How a nanobody meets the Phe44 to Asp63 face of a CDI immunity protein

Which surface of the target does the binder cover? The target is a CDI immunity protein domain-containing protein from Xanthomonas, and the binder is a nanobody, a single antibody domain that reaches its target mainly through three loops, CDR1, CDR2 and CDR3. Immunity proteins of this kind protect bacteria from toxins delivered by contact-dependent inhibition systems. The covered surface combines exposed aromatic residues, a greasy loop, and charges of both signs.

Target sequence: MDYLYGQPYDFSDKRWILKGYFDIIHSQGSLIEAASLLVKKWGFSTDGAYCRFPDENSLFEEDRFIGVEFCLDNFFTEDSVLIVSEREFFEFLAKSLEIYDRLHPSESAKVFPIIDQARIMQEISN
Starting binder sequence: QVQLVESGGGLVQAGGSLRLSCAASGITYSIRAMGWYRQAPGKERELVAGISFIRGSTYYADSVKGRFTISRDNAKNTVYLQMNSLKPEDTAVYYCAAKSFNGPPVWYWGQGTQVTVSS

In silico complex, binder last:
């Protein structure tokens, strides 16, 4: 099985959560679908993981964070949740799709527009 | 085709109880949150109660705190509103609403169920 990043992850680096999220989504065959939503800052969740965006107007205080939140479901602790900046999020989204393109070159036409948008969003985000 | 089906409305005497149910179907994406809104004649629609499907956090309007309880069926996209100690002021059409996790951050709405509390 081909992974985008693959185990073992360096669990001393909290960004292993980002790698884990995209590896899960890829293993389920959902990477292009998820990326098409994530690039618009729309959330994507599946069994075992989620990525979501803040809502300042939410009724729930946990939705009023700054950045982009990733979580691996079987680890509902602070160790399984990571919030990154929008700039880092778009950088990582673009990198994940570039790896995907190398693994699946026949799908480049679907992937390149999303990579392009992610790089634009990276440049304009903090 | 997203569908929200409310049930459990009706006529009840003041001080009585009702339990509303709402089942969501046809949602391509996971449910992020569900809630209940109500609209009395001549008034704007107001949020009554909400529940997050992410962490299970709940919200209640001040006018219903301590009397109403929102809950969800963990195995289904279904929420309940237990309404106790009902007052004539609770008379309204109650609408179920759902917000999907995946995709555009919009609310989907049910058709509403009438709750009438007689004095």

Residues are numbered sequentially along each chain, not by an antibody scheme. Structures and binding outcomes alike come from a structure prediction model; none of them is measured.

On the target, strands supply Phe44, Ser45, Tyr50 and Arg52, loops supply Trp42, Gly43, Asp55, Ser58, Leu59 and Phe60, and a helix supplies Glu62 and Asp63. In the starting model, binder CDR3 covers the strands and Trp42: Phe101 lies across Gly43, Phe44, Ser45, Tyr50 and Arg52, while Pro104 and Pro105 rest on Trp42. Binder Lys99 forms a salt bridge with target Asp55. Binder CDR2 sits over Leu59, Phe60 and Glu62, and its Arg55 pairs with target Glu69. Two binder arginines, Arg32 and Arg55, also lie near target Arg52, which has the same charge. Each candidate below changes the parent, the best design at that point, and replaces it only if it comes out ahead.

1. Can CDR2 take a larger residue at one position and a less greasy one at another? The candidate has tyrosine in place of Ser57 and glutamine in place of Tyr59. In the parent, Ser57 touches target Phe60 and hydrogen-bonds to Glu62, while Tyr59 packs against target Leu59. The predicted effect is strongly negative, and the parent is kept. The model gives no dependable placement for the candidate, so its new contacts cannot be read. One likely reason is that tyrosine is much bulkier than serine beside Phe60, but the two replacements are not separated.

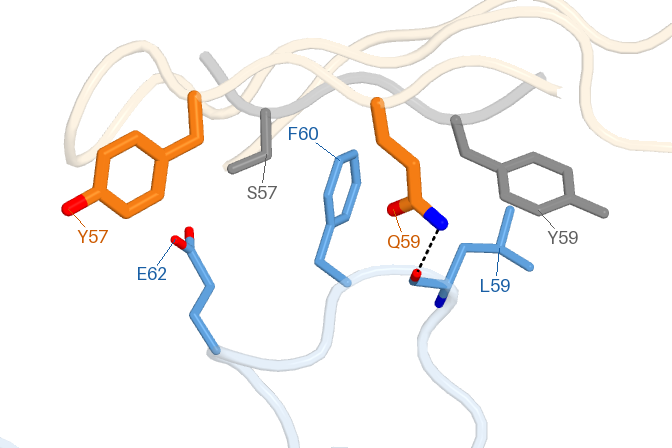
Binder S57Y and Y59Q near target Leu59, Phe60 and Glu62, with old side chains in gray, new ones in orange and target residues in blue. These views use one predicted model apiece and draw its polar contacts as dashes; the discussion ignores those that don't recur across predictions.

2. What if the tip of CDR3 gains a threonine and a negative charge? Here threonine stands in place of Asn102 and glutamate in place of Gly103. Asn102 packs on target Phe44 and its side chain hydrogen-bonds to the backbone of Ser45; Gly103 only grazes Leu37, Trp42 and Gly43. Predicted binding is far weaker, and the parent does not change. No trustworthy pose emerges to show where the new side chains go. Glutamate brings both size and charge to a spot that held no side chain, which may be the difficulty, though the pair was tested together.

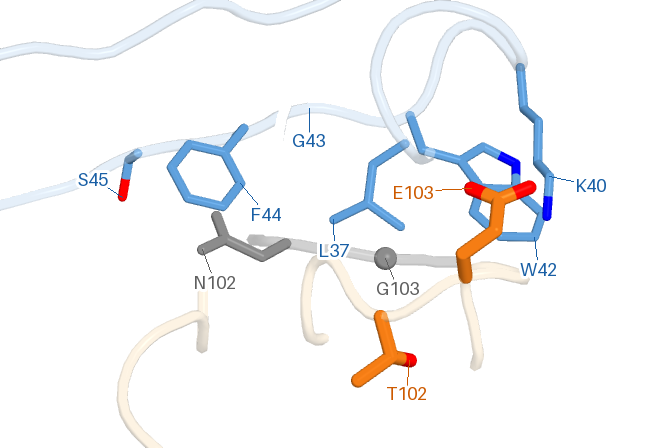
Binder N102T and G103E, laid onto the earlier design's pose, near target Leu37, Lys40, Trp42, Gly43, Phe44 and Ser45.

3. Does it help to remove a positive charge from CDR1 while making CDR3 greasier? The candidate carries tyrosine in place of Arg32, valine in place of Asn102 and phenylalanine in place of Gly103. Arg32 sits near the like-charged target Arg52, Asn102 holds Phe44 and the Ser45 backbone, and Gly103 makes only marginal contact. The combination is predicted to be very harmful, so the parent stays. Its binding position is too uncertain to interpret. Valine cannot make the side-chain hydrogen bond that Asn102 made, which may contribute, but any benefit or cost of losing Arg32 is hidden by the other changes.

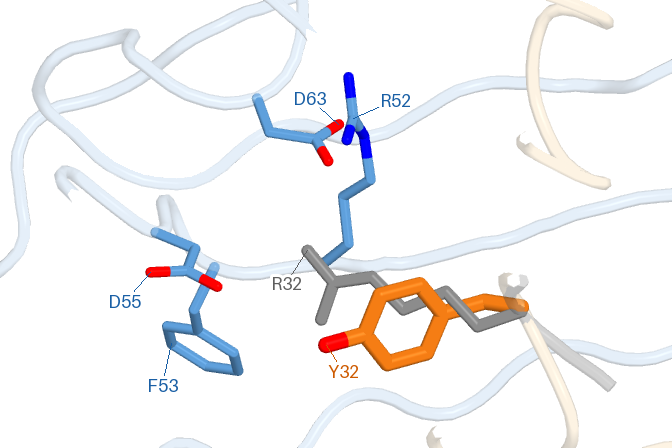
Binder R32Y, laid onto the earlier design's pose, near target Arg52, Phe53, Asp55 and Asp63.

4. Would larger aromatic rings grip the strands and Trp42 better? Two replacements test this: tryptophan in place of Phe101, which spans target Gly43, Phe44, Ser45, Tyr50 and Arg52, and phenylalanine in place of Pro105, which rests on target Trp42. The candidate comes out behind in the prediction, clearly though not drastically, and the parent carries on. The modelled placement is not firm enough to list new contacts. Both replacements add bulk to surfaces already in contact, so crowding is a plausible reason, at either position or both.

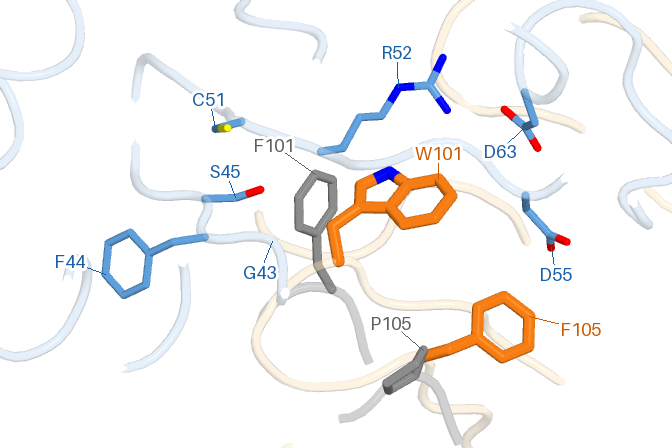
Binder F101W and P105F near target Gly43, Phe44, Ser45, Cys51, Arg52, Asp55 and Asp63.

5. How does the interface respond when two CDR2 residues and one CDR3 residue change at once? The replacements are threonine in place of Ser52, which touches target Phe60; glycine in place of Tyr59, which packs on target Leu59; and phenylalanine in place of Asn102, which contacts Phe44 and hydrogen-bonds to the Ser45 backbone. The candidate is predicted to be strongly deleterious, and the parent is unchanged. Again the model does not settle on a reliable position. Phenylalanine gives up the polar group that Asn102 used at Ser45, a possible cause, but three simultaneous changes leave the blame undivided.

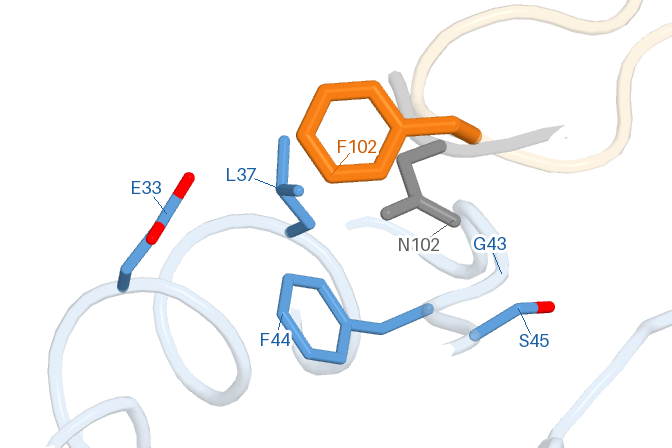
Binder N102F near target Glu33, Leu37, Gly43, Phe44 and Ser45.

6. Is an uncharged polar side chain acceptable at Gly103? This candidate has glutamine there, along with leucine in place of Tyr29. Tyr29, in CDR1, has no steady contact with the target, and Gly103 only skims Leu37, Trp42 and Gly43. Predicted binding is much weaker, and the parent is retained. The new arrangement is not resolved with any confidence. Since glutamine has no charge, size alone may be enough to cause trouble at Gly103, although the leucine could share responsibility.

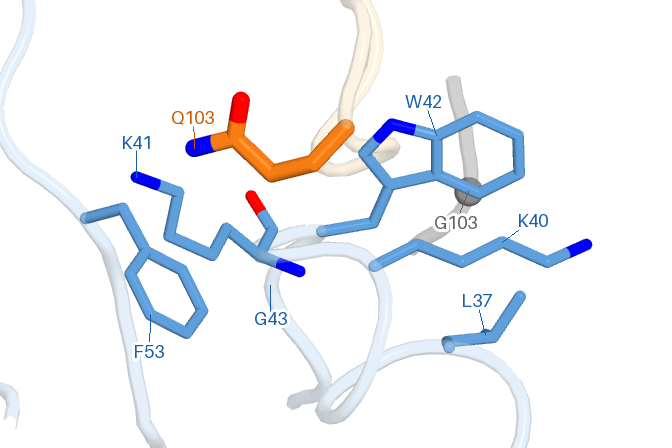
Binder G103Q, laid onto the earlier design's pose, near target Leu37, Lys40, Lys41, Trp42, Gly43 and Phe53.

7. What happens when Gly103 is left alone and its neighbor becomes threonine? The candidate combines threonine in place of Asn102 with phenylalanine in place of Tyr29 and leucine in place of Phe53. Asn102 has its contacts with Phe44 and the Ser45 backbone; neither Tyr29 nor Phe53 steadily touches the target. The set is predicted to be neutral, so the parent keeps its place. This time the contacts are readable. Thr102 preserves both contacts of Asn102, Phe29 now packs on target Ser45 and Thr46, and the backbones of binder Gly103 and target Gly43 hydrogen-bond. Arg55 moves out of range of Arg52, but Phe101 loses contact with Ser45 and Tyr50. These gains and losses may roughly cancel.

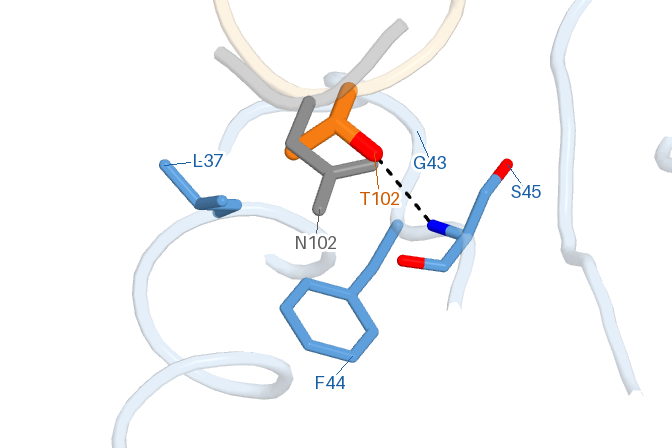
Binder N102T near target Leu37, Gly43, Phe44 and Ser45.

8. Could a greasy residue at 102 make more of target Phe44? Leucine takes the place of Asn102, the residue bonded to the Ser45 backbone, and valine takes the place of Ile51, which only brushes target Phe60. The predicted effect is strongly negative, and the parent remains. No dependable contacts can be assigned. Leucine may pack, but it cannot replace the side-chain hydrogen bond; that is a reasonable suspicion, not a verdict, because Ile51 changed too.

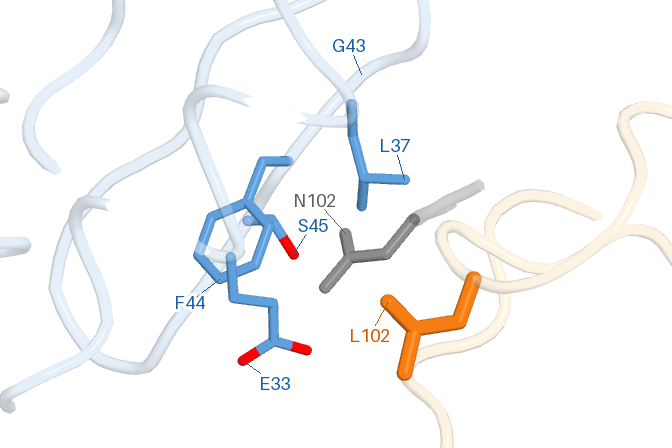
Binder N102L, laid onto the earlier design's pose, near target Glu33, Leu37, Gly43, Phe44 and Ser45.

9. Do larger side chains suit the part of CDR2 that faces Phe60? Isoleucine goes in place of Ser52 and glutamine in place of Ser57, with tryptophan in place of Tyr29 in CDR1. Both serines touch target Phe60, and Ser57 also hydrogen-bonds to Glu62; Tyr29 has no lasting contact. The candidate falls far behind in the prediction, leaving the parent as it was. How it would sit on the target is unclear. All three new side chains are larger than the old ones, so crowding may be involved, without showing which one matters most.

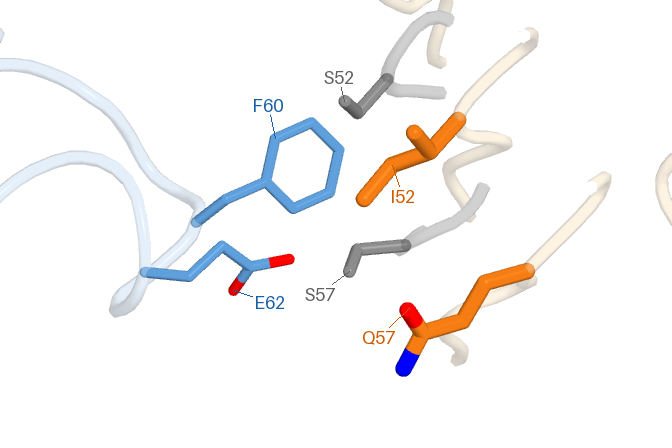
Binder S52I and S57Q near target Phe60 and Glu62.

10. Does glutamate at Gly103 fare differently with a new partner? It is paired here with valine in place of Ala33, a CDR1 residue that barely reaches target Phe60. Gly103 itself has only light contact with Leu37, Trp42 and Gly43. The pair is predicted to be highly harmful, and the parent stands. The pose is too doubtful to describe. As before, glutamate adds bulk and charge where glycine had neither, a likely problem, but the effect of valine is not isolated.

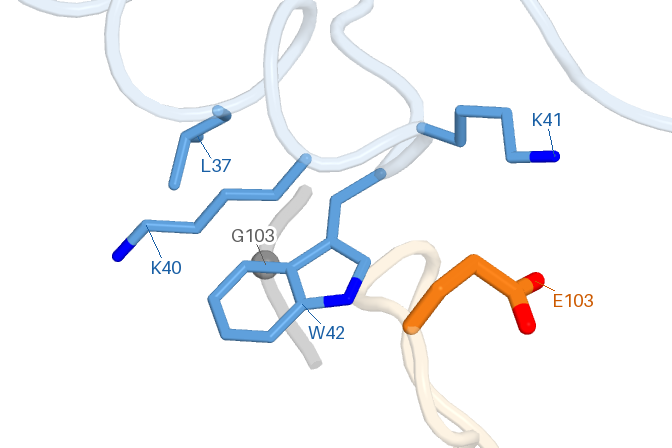
Binder G103E, laid onto the earlier design's pose, near target Leu37, Lys40, Lys41 and Trp42.

11. How much does the interface depend on its two large aromatic contacts? The candidate has glycine in place of Tyr59, which packs on target Leu59, and glutamine in place of Phe101, which covers Gly43, Phe44, Ser45, Tyr50 and Arg52. The change is predicted to be harmless, neither ahead nor behind by any meaningful margin, and the parent is not replaced. Gln101 keeps contact with Ser45 and Tyr50 only, and Gly59 merely grazes Leu59 and Phe60. Elsewhere, Ile54 leaves Arg52, Ile54 and Arg55 both reach target Phe76, and the Gly103 backbone bonds to that of Gly43. The new contacts may compensate for the lost ones.

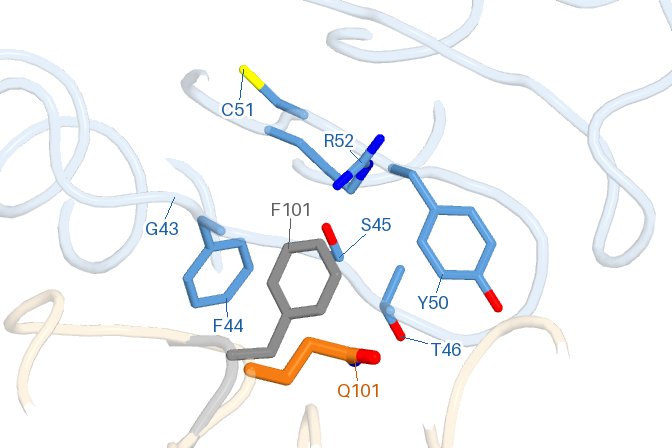
Binder F101Q near target Gly43, Phe44, Ser45, Thr46, Tyr50, Cys51 and Arg52.

12. Can leucine at 102 work alongside a change in CDR2? The candidate has leucine in place of Asn102 and valine in place of Ser52. Asn102 contacts Phe44 and the Ser45 backbone, and Ser52 touches Phe60. Predicted binding is far weaker, so the parent is kept. The model offers no secure picture of the new contacts. Both replacements exchange a polar side chain for a greasy one, and that lost polarity may count against them, together or singly.

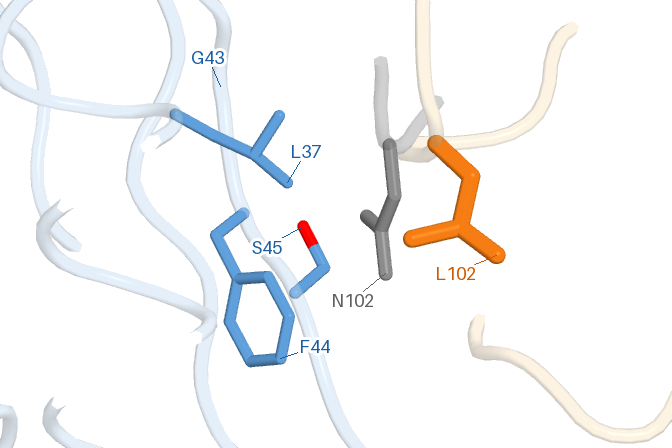
Binder N102L near target Leu37, Gly43, Phe44 and Ser45.

13. Might a large aromatic at 103 reach toward Trp42? Tryptophan replaces Gly103, whose contacts with Leu37, Trp42 and Gly43 are slight, and asparagine replaces Ser57, which touches Phe60 and hydrogen-bonds to Glu62. The result is predicted to be strongly deleterious, and the parent continues unchanged. Where the tryptophan would lie cannot be said. Its great size compared with glycine is the simplest candidate explanation, though asparagine at 57 may also contribute.

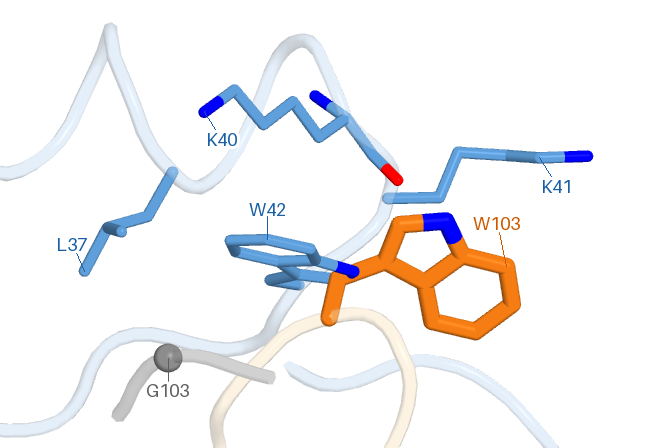
Binder G103W, laid onto the earlier design's pose, near target Leu37, Lys40, Lys41 and Trp42.

14. What does a negative charge do at 102? Glutamate takes the place of Asn102, with its contacts to Phe44 and the Ser45 backbone, while tryptophan takes the place of Ile51, which lightly touches Phe60. The predicted effect is severely negative, and the parent is retained. The contacts of the candidate remain unknown. Glutamate puts a charge next to greasy Phe44, which may be unfavorable, but the much larger residue at 51 is an equally open suspect.

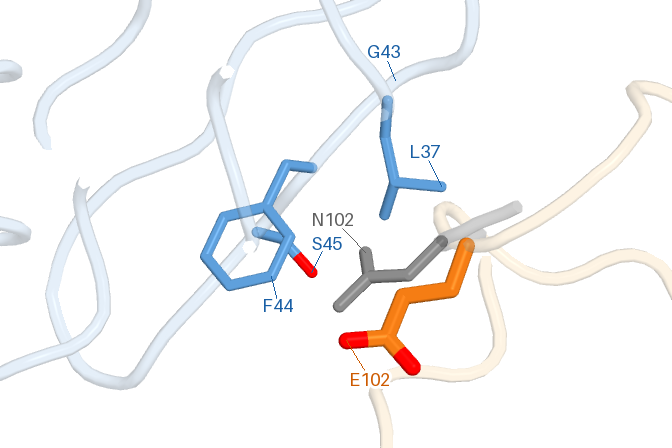
Binder N102E near target Leu37, Gly43, Phe44 and Ser45.

15. What follows if Arg32 keeps its charge but changes shape, while threonine returns at 102? The candidate has lysine in place of Arg32, threonine in place of Asn102 and glutamate in place of Val106. Arg32 lies near target Arg52, Asn102 holds Phe44 and the Ser45 backbone, and Val106 has no steady contact. It comes out ahead in the prediction and becomes the new parent, carrying all three replacements. Lys32 is still close to the like-charged Arg52, and Glu106 still touches nothing steadily. Thr102 keeps the old contacts and adds another hydrogen bond to Ser45, while the backbones of Gly103 and Gly43 also bond. Against this, Arg55 loses its salt bridge with Glu69, Ser57 leaves Phe60 and Pro105 leaves Trp42. The added polar contacts may help, but the gain cannot be assigned to one replacement.

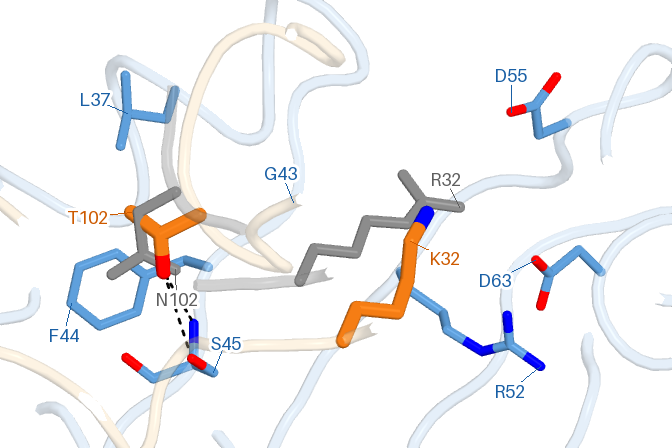
Binder R32K and N102T near target Leu37, Gly43, Phe44, Ser45, Arg52, Asp55 and Asp63.

16. Can CDR1 do more if it drops the positive charge and gains a greasy side chain? From the new parent, glutamine goes in place of Lys32, which faces the like charge of Arg52, and methionine in place of Ala33, which barely meets Phe60. The pair is predicted to be beneficial, so it too is carried forward. Gln32 hydrogen-bonds to target Asp55 and Asp63, and Met33 packs on Leu59 and Phe60. Ser30 gains a hydrogen bond to Ser45, and Ser57 and Tyr59 both touch Phe60. Tyr29 loses Thr46 and Asp47, and Thr102 loses its bond to the Ser45 backbone. A neutral polar residue near mixed charges and a larger greasy one over a greasy loop both make sense, but their shares are unknown.

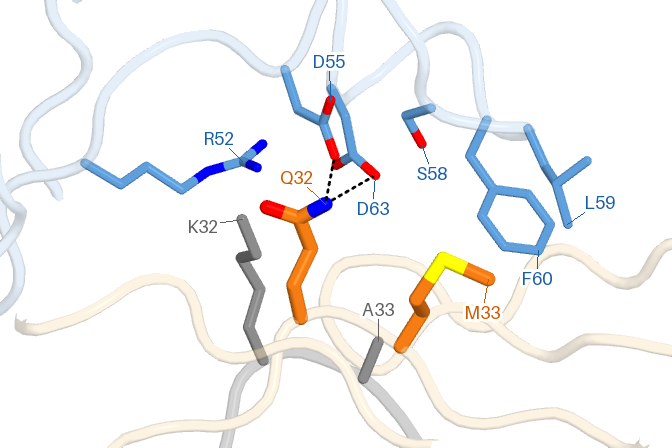
Binder K32Q and A33M near target Arg52, Asp55, Ser58, Leu59, Phe60 and Asp63.

Which design is the overall best? It is the last candidate, with Gln32, Met33, Thr102 and Glu106, and its predicted binding is far stronger than that of the starting design.

Final binder sequence: QVQLVESGGGLVQAGGSLRLSCAASGITYSIQMMGWYRQAPGKERELVAGISFIRGSTYYADSVKGRFTISRDNAKNTVYLQMNSLKPEDTAVYYCAAKSFTGPPEWYWGQGTQVTVSS

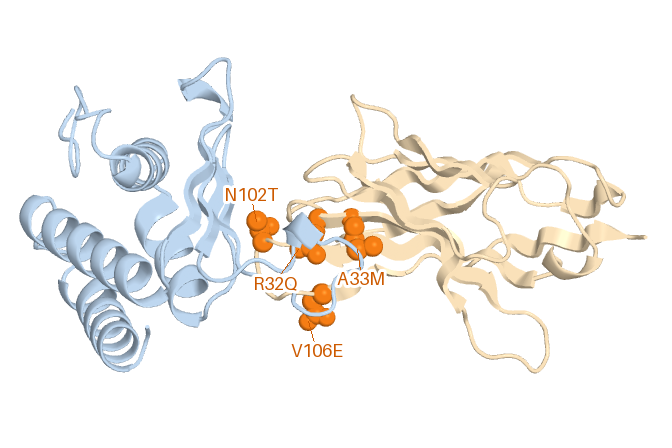
The whole final complex, with the target in pale blue, the binder in pale orange and the side chains that differ from the start as orange spheres.

What does this target want from a binder? The predictions favor a neutral polar residue at 32, where glutamine can bond to Asp55 and Asp63 without placing a positive charge beside Arg52, and a flexible greasy residue at 33 to cover Leu59 and Phe60. These two arrived together, so their merits are not separated. At 102, threonine is the best-supported choice: it appears in the improved designs and in a neutral one, and fails only beside glutamate at 103. Valine, leucine, phenylalanine and glutamate at 102 all appear only in candidates that fall far behind.

Position 103 is best left as glycine, since every candidate with a larger residue there does badly, always with other changes present. Small serines at 52 and 57, facing Phe60 and Glu62, also look worth keeping, with the same caution. Tyr59 and Phe101 supply broad contact with the greasy loop and the strands, yet losing both at once is predicted to be neutral, so neither looks indispensable; tryptophan at 101 is less promising, though it was tried only with phenylalanine at 105. Lys99, paired with Asp55, and Pro104, resting on Trp42, are never varied, so their contacts recommend them but no comparison does. Above all, the predictions advise against adding bulk at the tip of CDR3 or trading its small polar contact at Ser45 for grease or charge.